A binder for this site on a bacterial ABM domain-containing protein faces a mixed chemical problem: the surface combines a β-strand's polar backbone, nonpolar side chains and many charged groups, and covering any polar atom means making up for the water it loses.

The target sequence is: MSASIDSYYAVIFSNRLKASAYDDGYEATAARMVELAQQQPGFLGVESARDQSMGITISYWKDEASIKAWRNEAEHTVAREMGRTKFYQNYHLRVARVEREYEFEAE

The starting antibody Fv is: VH: QVQLQQSRAELARPGASVKMSCKASGYGSTGYYMQWVKQRPGQALEWIGYIFMLISSAKNNQKFKDKATLTADKSSSTAYMQLSSLTSDDSAVYYCARRYLRRYYWGQGTTLTVSS VL: DIVLTQSPAILSVTPGDSVSLSCRASQSISDYLHWYQQRSHESPRLLITYATTLQSGIPSRFSGNGSGTDFTLNINSVETEDFGMYFCQQSQGLPLTFGGGTKLEIK

Co-folded model of the target and the binder:
């Protein structure tokens, strides 16, 4: 168990892509969004996984103000490119506060 | 725990290039920054740049734009920095540092000596 | 570039003294200010993130405060292992920048 941490935020984005998403430029748009997010001073990291049925991306942020700043910039800069009905069949976004963490590494 | 292992000390001649590495061991998200920092003997730390490992997106301090090239191999969790057109001013210790969540890890440093 | 000015450059003290180290930014950096310790011939060691958050494993005699442009690292009752260099670093904007350092030395 690691020592206590200061809290931070997770933005949890679960989604299912439309069949046409990759042909419509999803990969480039997703890369652009990661590029914008990682440039924000309050951005702490990201991880994602995707299989054939769904994808989950979790981005980590210092505080809620950092999340709001990123969303404002994203909507201003890439709103047309990030058209939610263009790429996604559906999605669910949750914001959570991370208060504890635990690590393990096998031998 | 997580450790950053930097490549061995380098001795080079003026005008040459060197490429040093920084390998992250341990828990393995690639959605983090690897930073590079220069420190000449007895002097302050100087930020060279970082690379965001997941997409190999590098940002350099403008001062090092033509000096340092940052690359990454995310499958091996290794970041690289190539220094070109070496001069004696490039003699320094170079550190990598991983920045992820609220966790910061520093490598042991790679010493570069440039002498004619 | 955001310039960080640390003062004093050298601080000579006797073990047991309490000290404050200053870092001033050339423009507001909110709380995106981090403090490092570097002992002779060692890698930098992170003490404080985001102005006030003490890192795991750092003794509680260290604390940080400040926001905006003026930041302070406090060391209550300096111990012999505390002598060395102290740097502040900002992460509000690129390029990331460090202060010139404060050397804490034995009187």

Numbering is sequential along each chain and follows no antibody scheme. All structures and binding outcomes here are computed, not measured.

In the starting model, heavy G31 and L101 form backbone hydrogen bonds with target V46 and L44, respectively. Heavy Y33, F52 and I55 cover the helix bearing target V34 and Q38, heavy R103 pairs with target E101 and E103, and light D31, Y32 and Y50 surround target K62. Each mutant is built on, and compared with, the best design so far, called the working design.

As a variant of the starting design, the mutant with heavy S to L at position 56 is a stronger predicted binder. Neither residue at this CDR-H2 position holds a steady target contact. Heavy Y50 gains a hydrogen bond to target Q38, so the benefit may be indirect. This mutant becomes the working design.

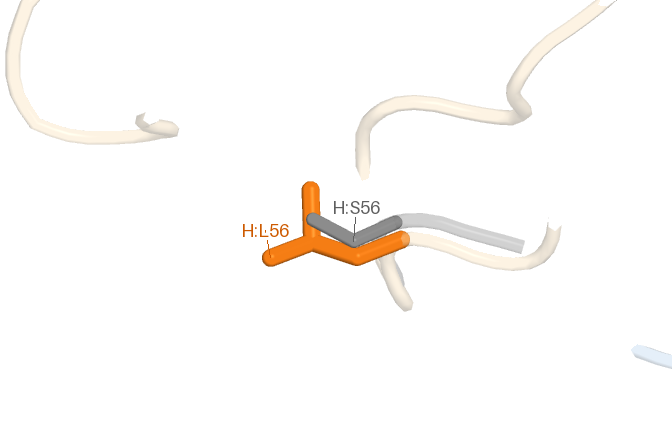
Heavy S to L at position 56, with the old side chain gray, the new one orange and no target residue (blue in close-ups) near enough to draw. The close-ups each come from a single predicted structure, whose polar contacts are dashed; a bond that most other predictions lack is treated as absent in the text.

Heavy Y to E at position 100, applied to this binder, yields a looser predicted binder. The CDR-H3 tyrosine lies against target G45 and hydrogen-bonds to E47, whereas glutamate only grazes target L44. Removing a ring and bringing negative charge near target E47 probably both hurt. The swap is dropped.

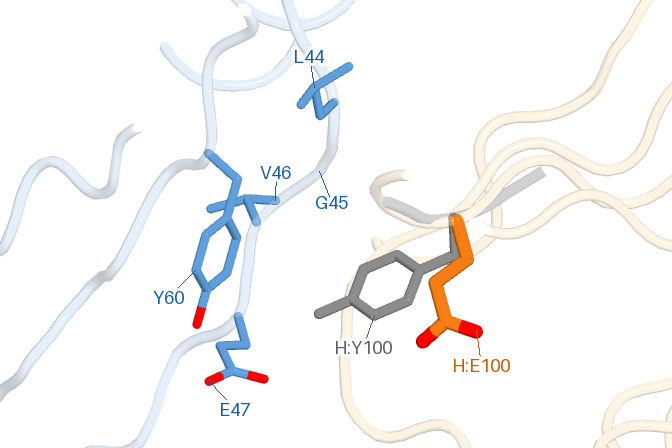
Heavy Y to E at position 100, beside target L44, G45 and E47.

What heavy Y to F at position 33, Y to W at position 100, R to L at position 102 and Y to T at position 104 together produce is tighter predicted binding. Heavy W100 spreads across target G45, V46, E47 and Y60. Heavy L102 gives up arginine's salt bridge to target D6 and hydrogen bond to the S7 backbone, but rests against target D6, Y8 and L44. Heavy F33 stays against target Q38 and F43, although both it and heavy Y50 now lack their hydrogen bonds to Q38. Heavy position 104 has no steady contact either way. Broader nonpolar contact plausibly outweighs the lost polar bonds, but no single swap can be credited. All four enter the working design.

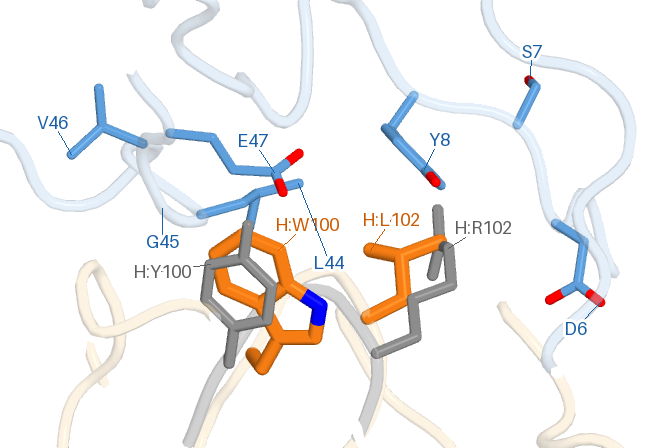
Heavy Y to W at position 100 and R to L at position 102, with target D6, Y8 and L44 through E47.

It would seem that light Y to G at position 50 leaves predicted affinity lower. The CDR-L2 ring leans on target L44 and K62, while glycine hardly reaches K62 and presumably leaves that patch uncovered. The tyrosine stays.

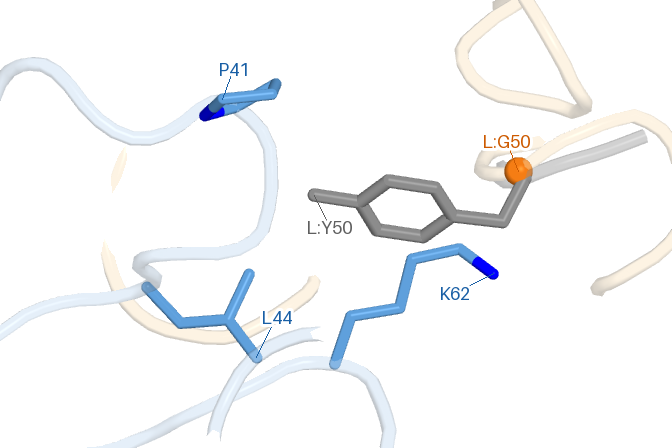
Light Y to G at position 50, near target P41, L44 and K62.

In this binder, heavy G to T at position 28 does not appreciably alter predicted binding. This CDR-H1 position has no lasting target contact before or after, and the working design stands.

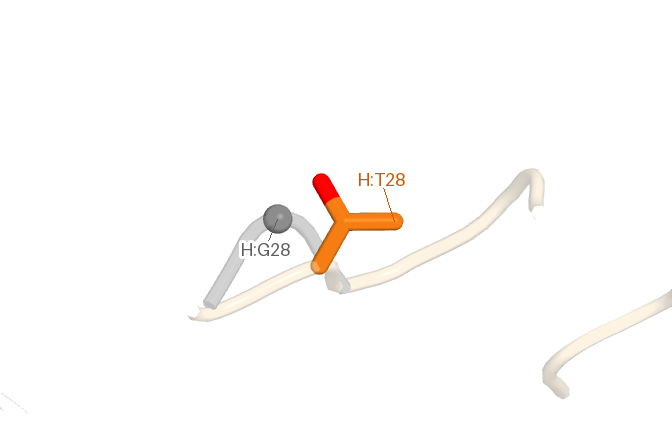
Heavy G to T at position 28, with no target residue close enough to draw.

As a variant of the working design, the mutant with heavy G to N at position 26, Y to H at position 27 and K to T at position 59, plus light S to L at position 91, is predicted to bind about equally well. Heavy N26 settles against target E105, but heavy H27 loses the hydrogen bond to target E47. The other positions involve only glancing contacts. Gain and loss may cancel, and nothing is kept.

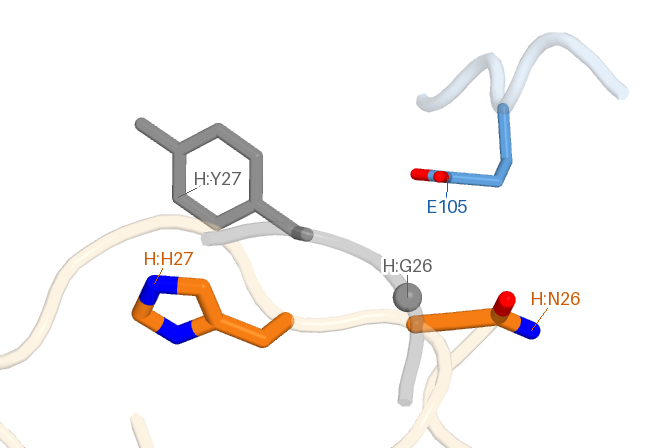
Heavy Y to H at position 27 and G to N at position 26, near target E105, with the old binder overlaid on the new pose.

Heavy Y to N at position 50 and L to F at position 102, applied with light Y to D at position 32 and T to M at position 53, yield a far looser predicted binder. Light Y32, in CDR-L1, covers target P41, G42 and K62 and hydrogen-bonds to S66; aspartate keeps none of this. Heavy N50 loses only a faint contact, and heavy F102 and light M53 still meet the target, so the missing light-chain ring is the likeliest cause. The set is discarded.

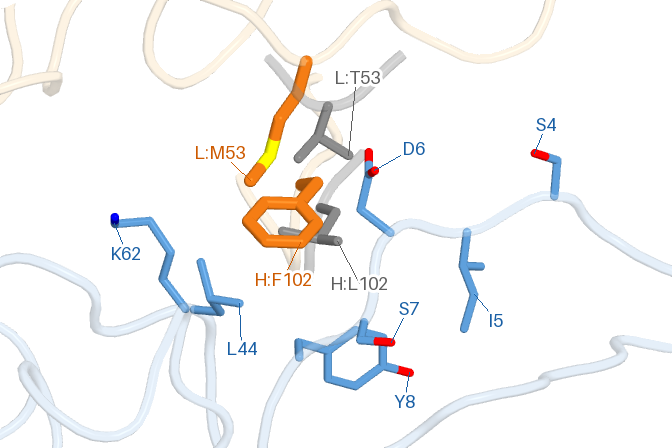
Heavy L to F at position 102 and light T to M at position 53, among target I5, D6, Y8, L44 and K62.

What heavy Y to N at position 27, I to N at position 55 and R to K at position 103 produce, along with light S to Y at position 91, is weaker predicted binding. Heavy N55 trades contact with target V34 and E35 for a hydrogen bond to Q38, and CDR-H1 loses hydrogen bonds to target E47 and V46. Heavy K103 pairs with target E103 as well as E101, apparently without making up the difference. None is retained.

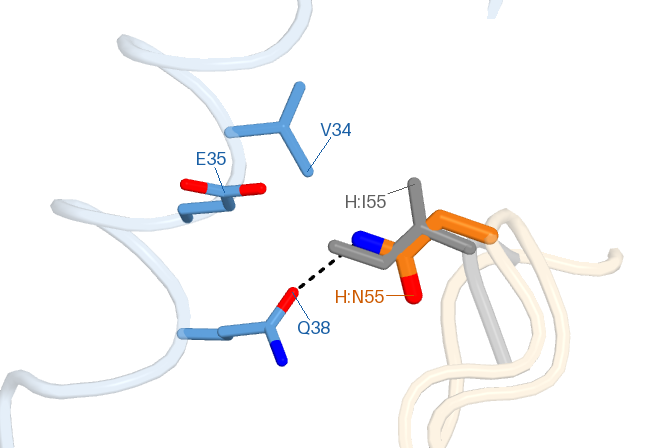
Heavy I to N at position 55, beside target V34, E35 and Q38.

It would seem that heavy W to R at position 100 leaves modelled affinity lower. Arginine forms a salt bridge with target E47 but forfeits tryptophan's coverage of target G45, V46 and Y60. With the glutamate result, this suggests that a broad ring suits this spot better than either charge, perhaps because target G45 has no side chain to obstruct it. Tryptophan stays.

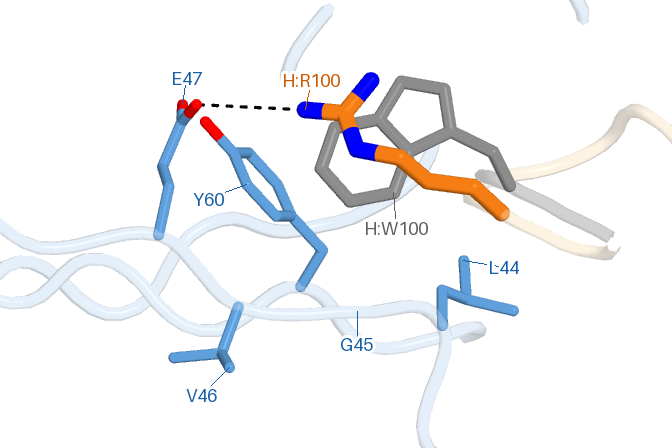
Heavy W to R at position 100, with target G45, V46, E47 and Y60.

In this binder, heavy G to A at position 31, I to L at position 55 and R to L at position 103, with light Y to F at position 32, sharply reduce predicted binding. The mutant cannot be placed reliably on the target, so its contacts offer no explanation. Chemically, the swaps remove the charge that pairs with target E101 and the hydroxyl that bonds to S66, and may crowd target V46. All are dropped.

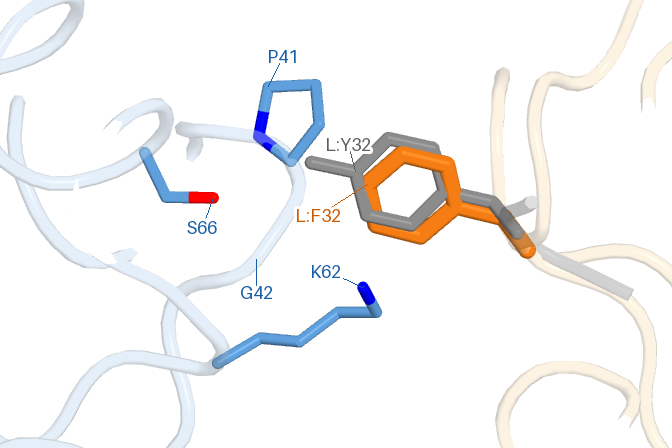
Light Y to F at position 32, near target P41, G42, K62 and S66.

The mutant with heavy G to R at position 31, F to Y at position 33 and L to S at position 101, plus light Y to H at position 50, is a much weaker predicted binder than the working design. Its binding geometry is also uncertain. Heavy G31 and L101 ordinarily bond to the backbone of target V46 and L44, so disturbing both could undo that pairing. The working design is unchanged.

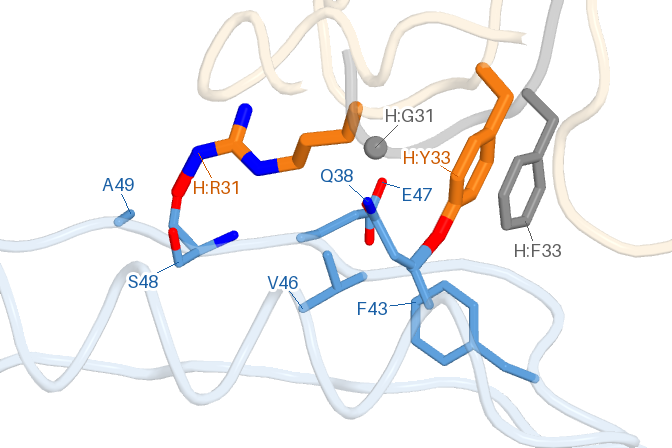
Heavy F to Y at position 33 and G to R at position 31, with target Q38, F43 and V46.

Light Y to W at position 32, applied alone, yields a looser binder in the prediction. Tryptophan still covers target P41, G42 and K62, but the hydrogen bond to S66 disappears, and heavy F52 loses contact with target V46. Tyrosine's size and hydroxyl appear to fit better, and it remains.

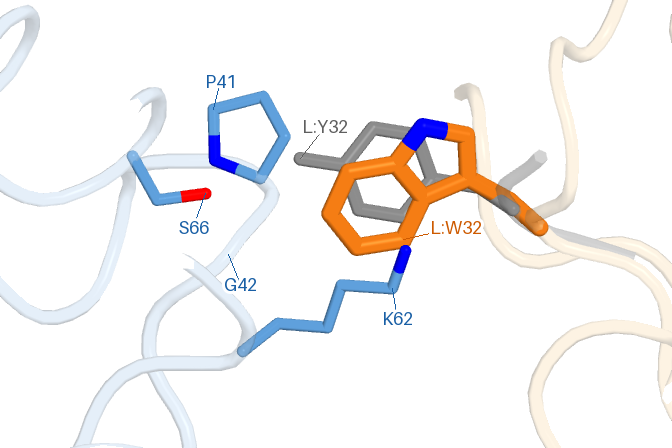
Light Y to W at position 32, beside target P41, G42, K62 and S66.

What light L to F at position 54 produces is essentially unaltered predicted binding. A backbone hydrogen bond to target S4 goes, while heavy L54 gains contact with target V34. The bond seems dispensable or readily offset. The swap is not adopted.

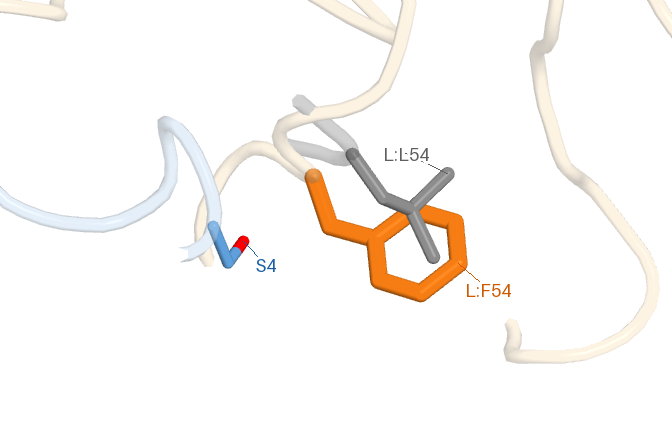
Light L to F at position 54, next to target S4.

It would seem that light L to Y at position 54 leaves computed affinity about where it was. Tyrosine only brushes target S4 and I5, and light T53 gains a hydrogen bond to target D6. This edge of the interface looks tolerant, and leucine stays.

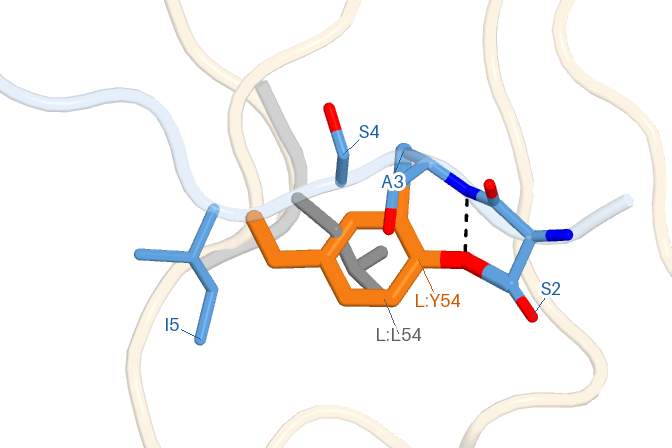
Light L to Y at position 54, with target S2 through I5.

In this binder, heavy G to A at position 31, F to I at position 33 and L to W at position 54, with light S to E at position 91, reduce predicted binding. Heavy W54 reaches target V34, V46 and S48, but heavy A31 and S29 both lose their hydrogen bonds to the V46 backbone, and heavy I33 no longer meets target Q38. Added bulk apparently cannot repay those losses, and the set is dropped.

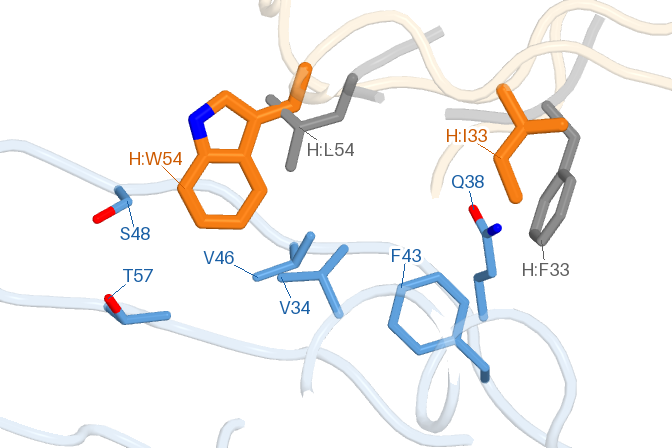
Heavy L to W at position 54 and F to I at position 33, among target V34, Q38, F43, V46 and S48.

As a variant of the working design, the mutant with heavy S to F at position 29, F to Y at position 33 and W to R at position 100, plus light T to S at position 53, is expected to bind more weakly. Heavy Y33 regains its hydrogen bond to the target Q38 backbone, but heavy F29 loses serine's bond to target V46, and light S53 slips off target I5. Heavy R100 again exchanges broad contact for a salt bridge, a trade already unfavorable alone. Nothing carries forward.

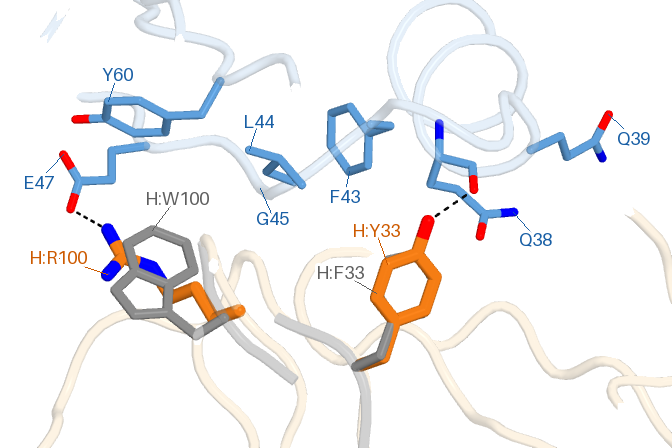
Heavy W to R at position 100 and F to Y at position 33, with target Q38, F43, E47 and Y60.

Heavy L to Y at position 102 and R to K at position 103, applied with light Y to M at position 32 and Y to L at position 50, yield a far looser modelled binder. The heavy swaps preserve or extend their contacts. Light M32, however, merely skims target K62, and light L50 keeps that lysine but loses target L44. Removing both light tyrosines probably drives the decline. The mutant is set aside.

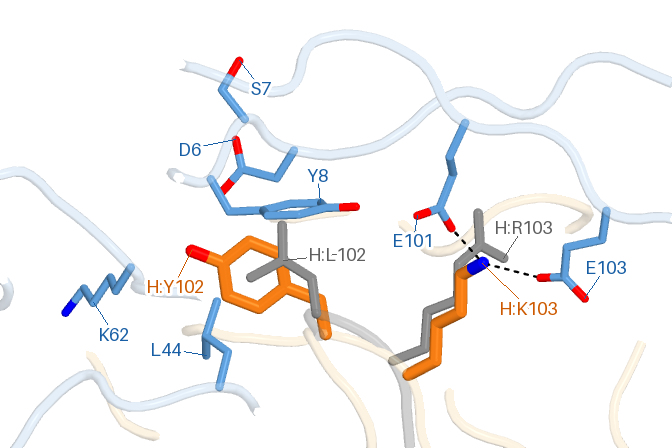
Heavy L to Y at position 102 and R to K at position 103, near target D6, Y8, L44, E101 and E103.

What heavy Y to F at position 27 and L to F at position 102 produce, with light L to F at position 54 and S to M at position 91, is weaker predicted binding. Heavy F102 keeps leucine's partners, while heavy F27 loses the hydrogen bond to target E47 and light F54 the one to target S4. Earlier mutants tolerate each loss, so the contacts do not clearly explain this result. These swaps are not kept.

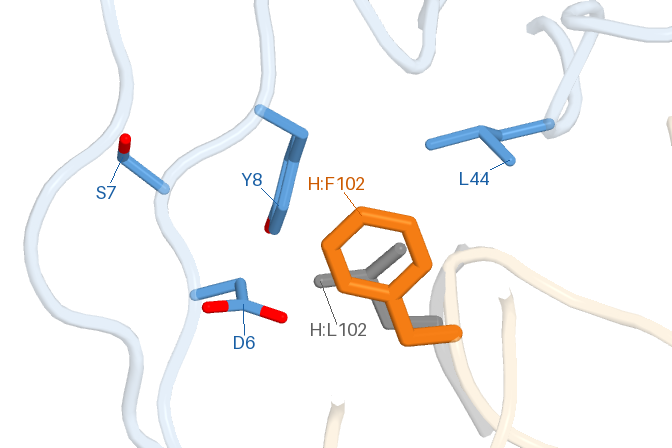
Heavy L to F at position 102, beside target D6, S7, Y8 and L44.

The best design overall carries heavy F33, L56, W100, L102 and T104: VH: QVQLQQSRAELARPGASVKMSCKASGYGSTGYFMQWVKQRPGQALEWIGYIFMLILSAKNNQKFKDKATLTADKSSSTAYMQLSSLTSDDSAVYYCARRWLLRTYWGQGTTLTVSS VL: DIVLTQSPAILSVTPGDSVSLSCRASQSISDYLHWYQQRSHESPRLLITYATTLQSGIPSRFSGNGSGTDFTLNINSVETEDFGMYFCQQSQGLPLTFGGGTKLEIK

It is predicted to bind far better than the start, with moderate confidence in the modelled interface.

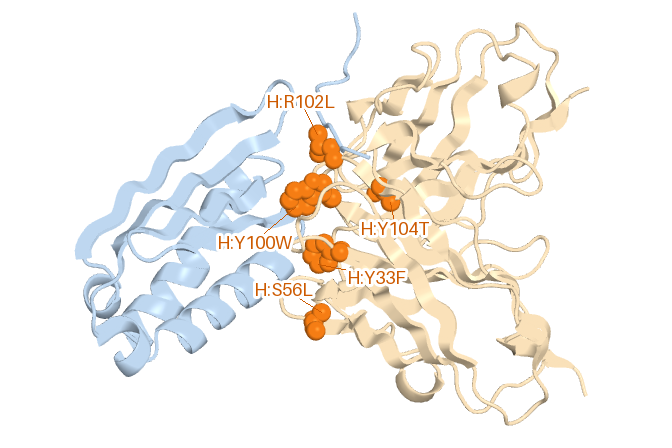
The final complex, with the target pale blue, the binder pale orange and side chains that differ from the start as orange spheres.

The predictions favor a binder that pairs with the target's backbone and surrounds those bonds with rings and nonpolar side chains. Small residues at heavy 29 and 31, serine and glycine, bond to target V46, while heavy L101 bonds to target L44. Beside them, the preferred combination is a broad aromatic at heavy 100 and leucine at heavy 102, with heavy F33, F52 and I55 against the helix. Tyrosines are favored at light 32 and 50, around target K62. Light D31 and heavy R103 supply complementary charges, though neither is tested alone, and heavy 28 and light 54 tolerate the swaps tried.

The predictions argue against charge at heavy 100 and against replacing either light tyrosine. Less certainly, because the evidence comes from combined swaps, they also discourage enlarging heavy 29 or 31, or making heavy 55 or 101 polar.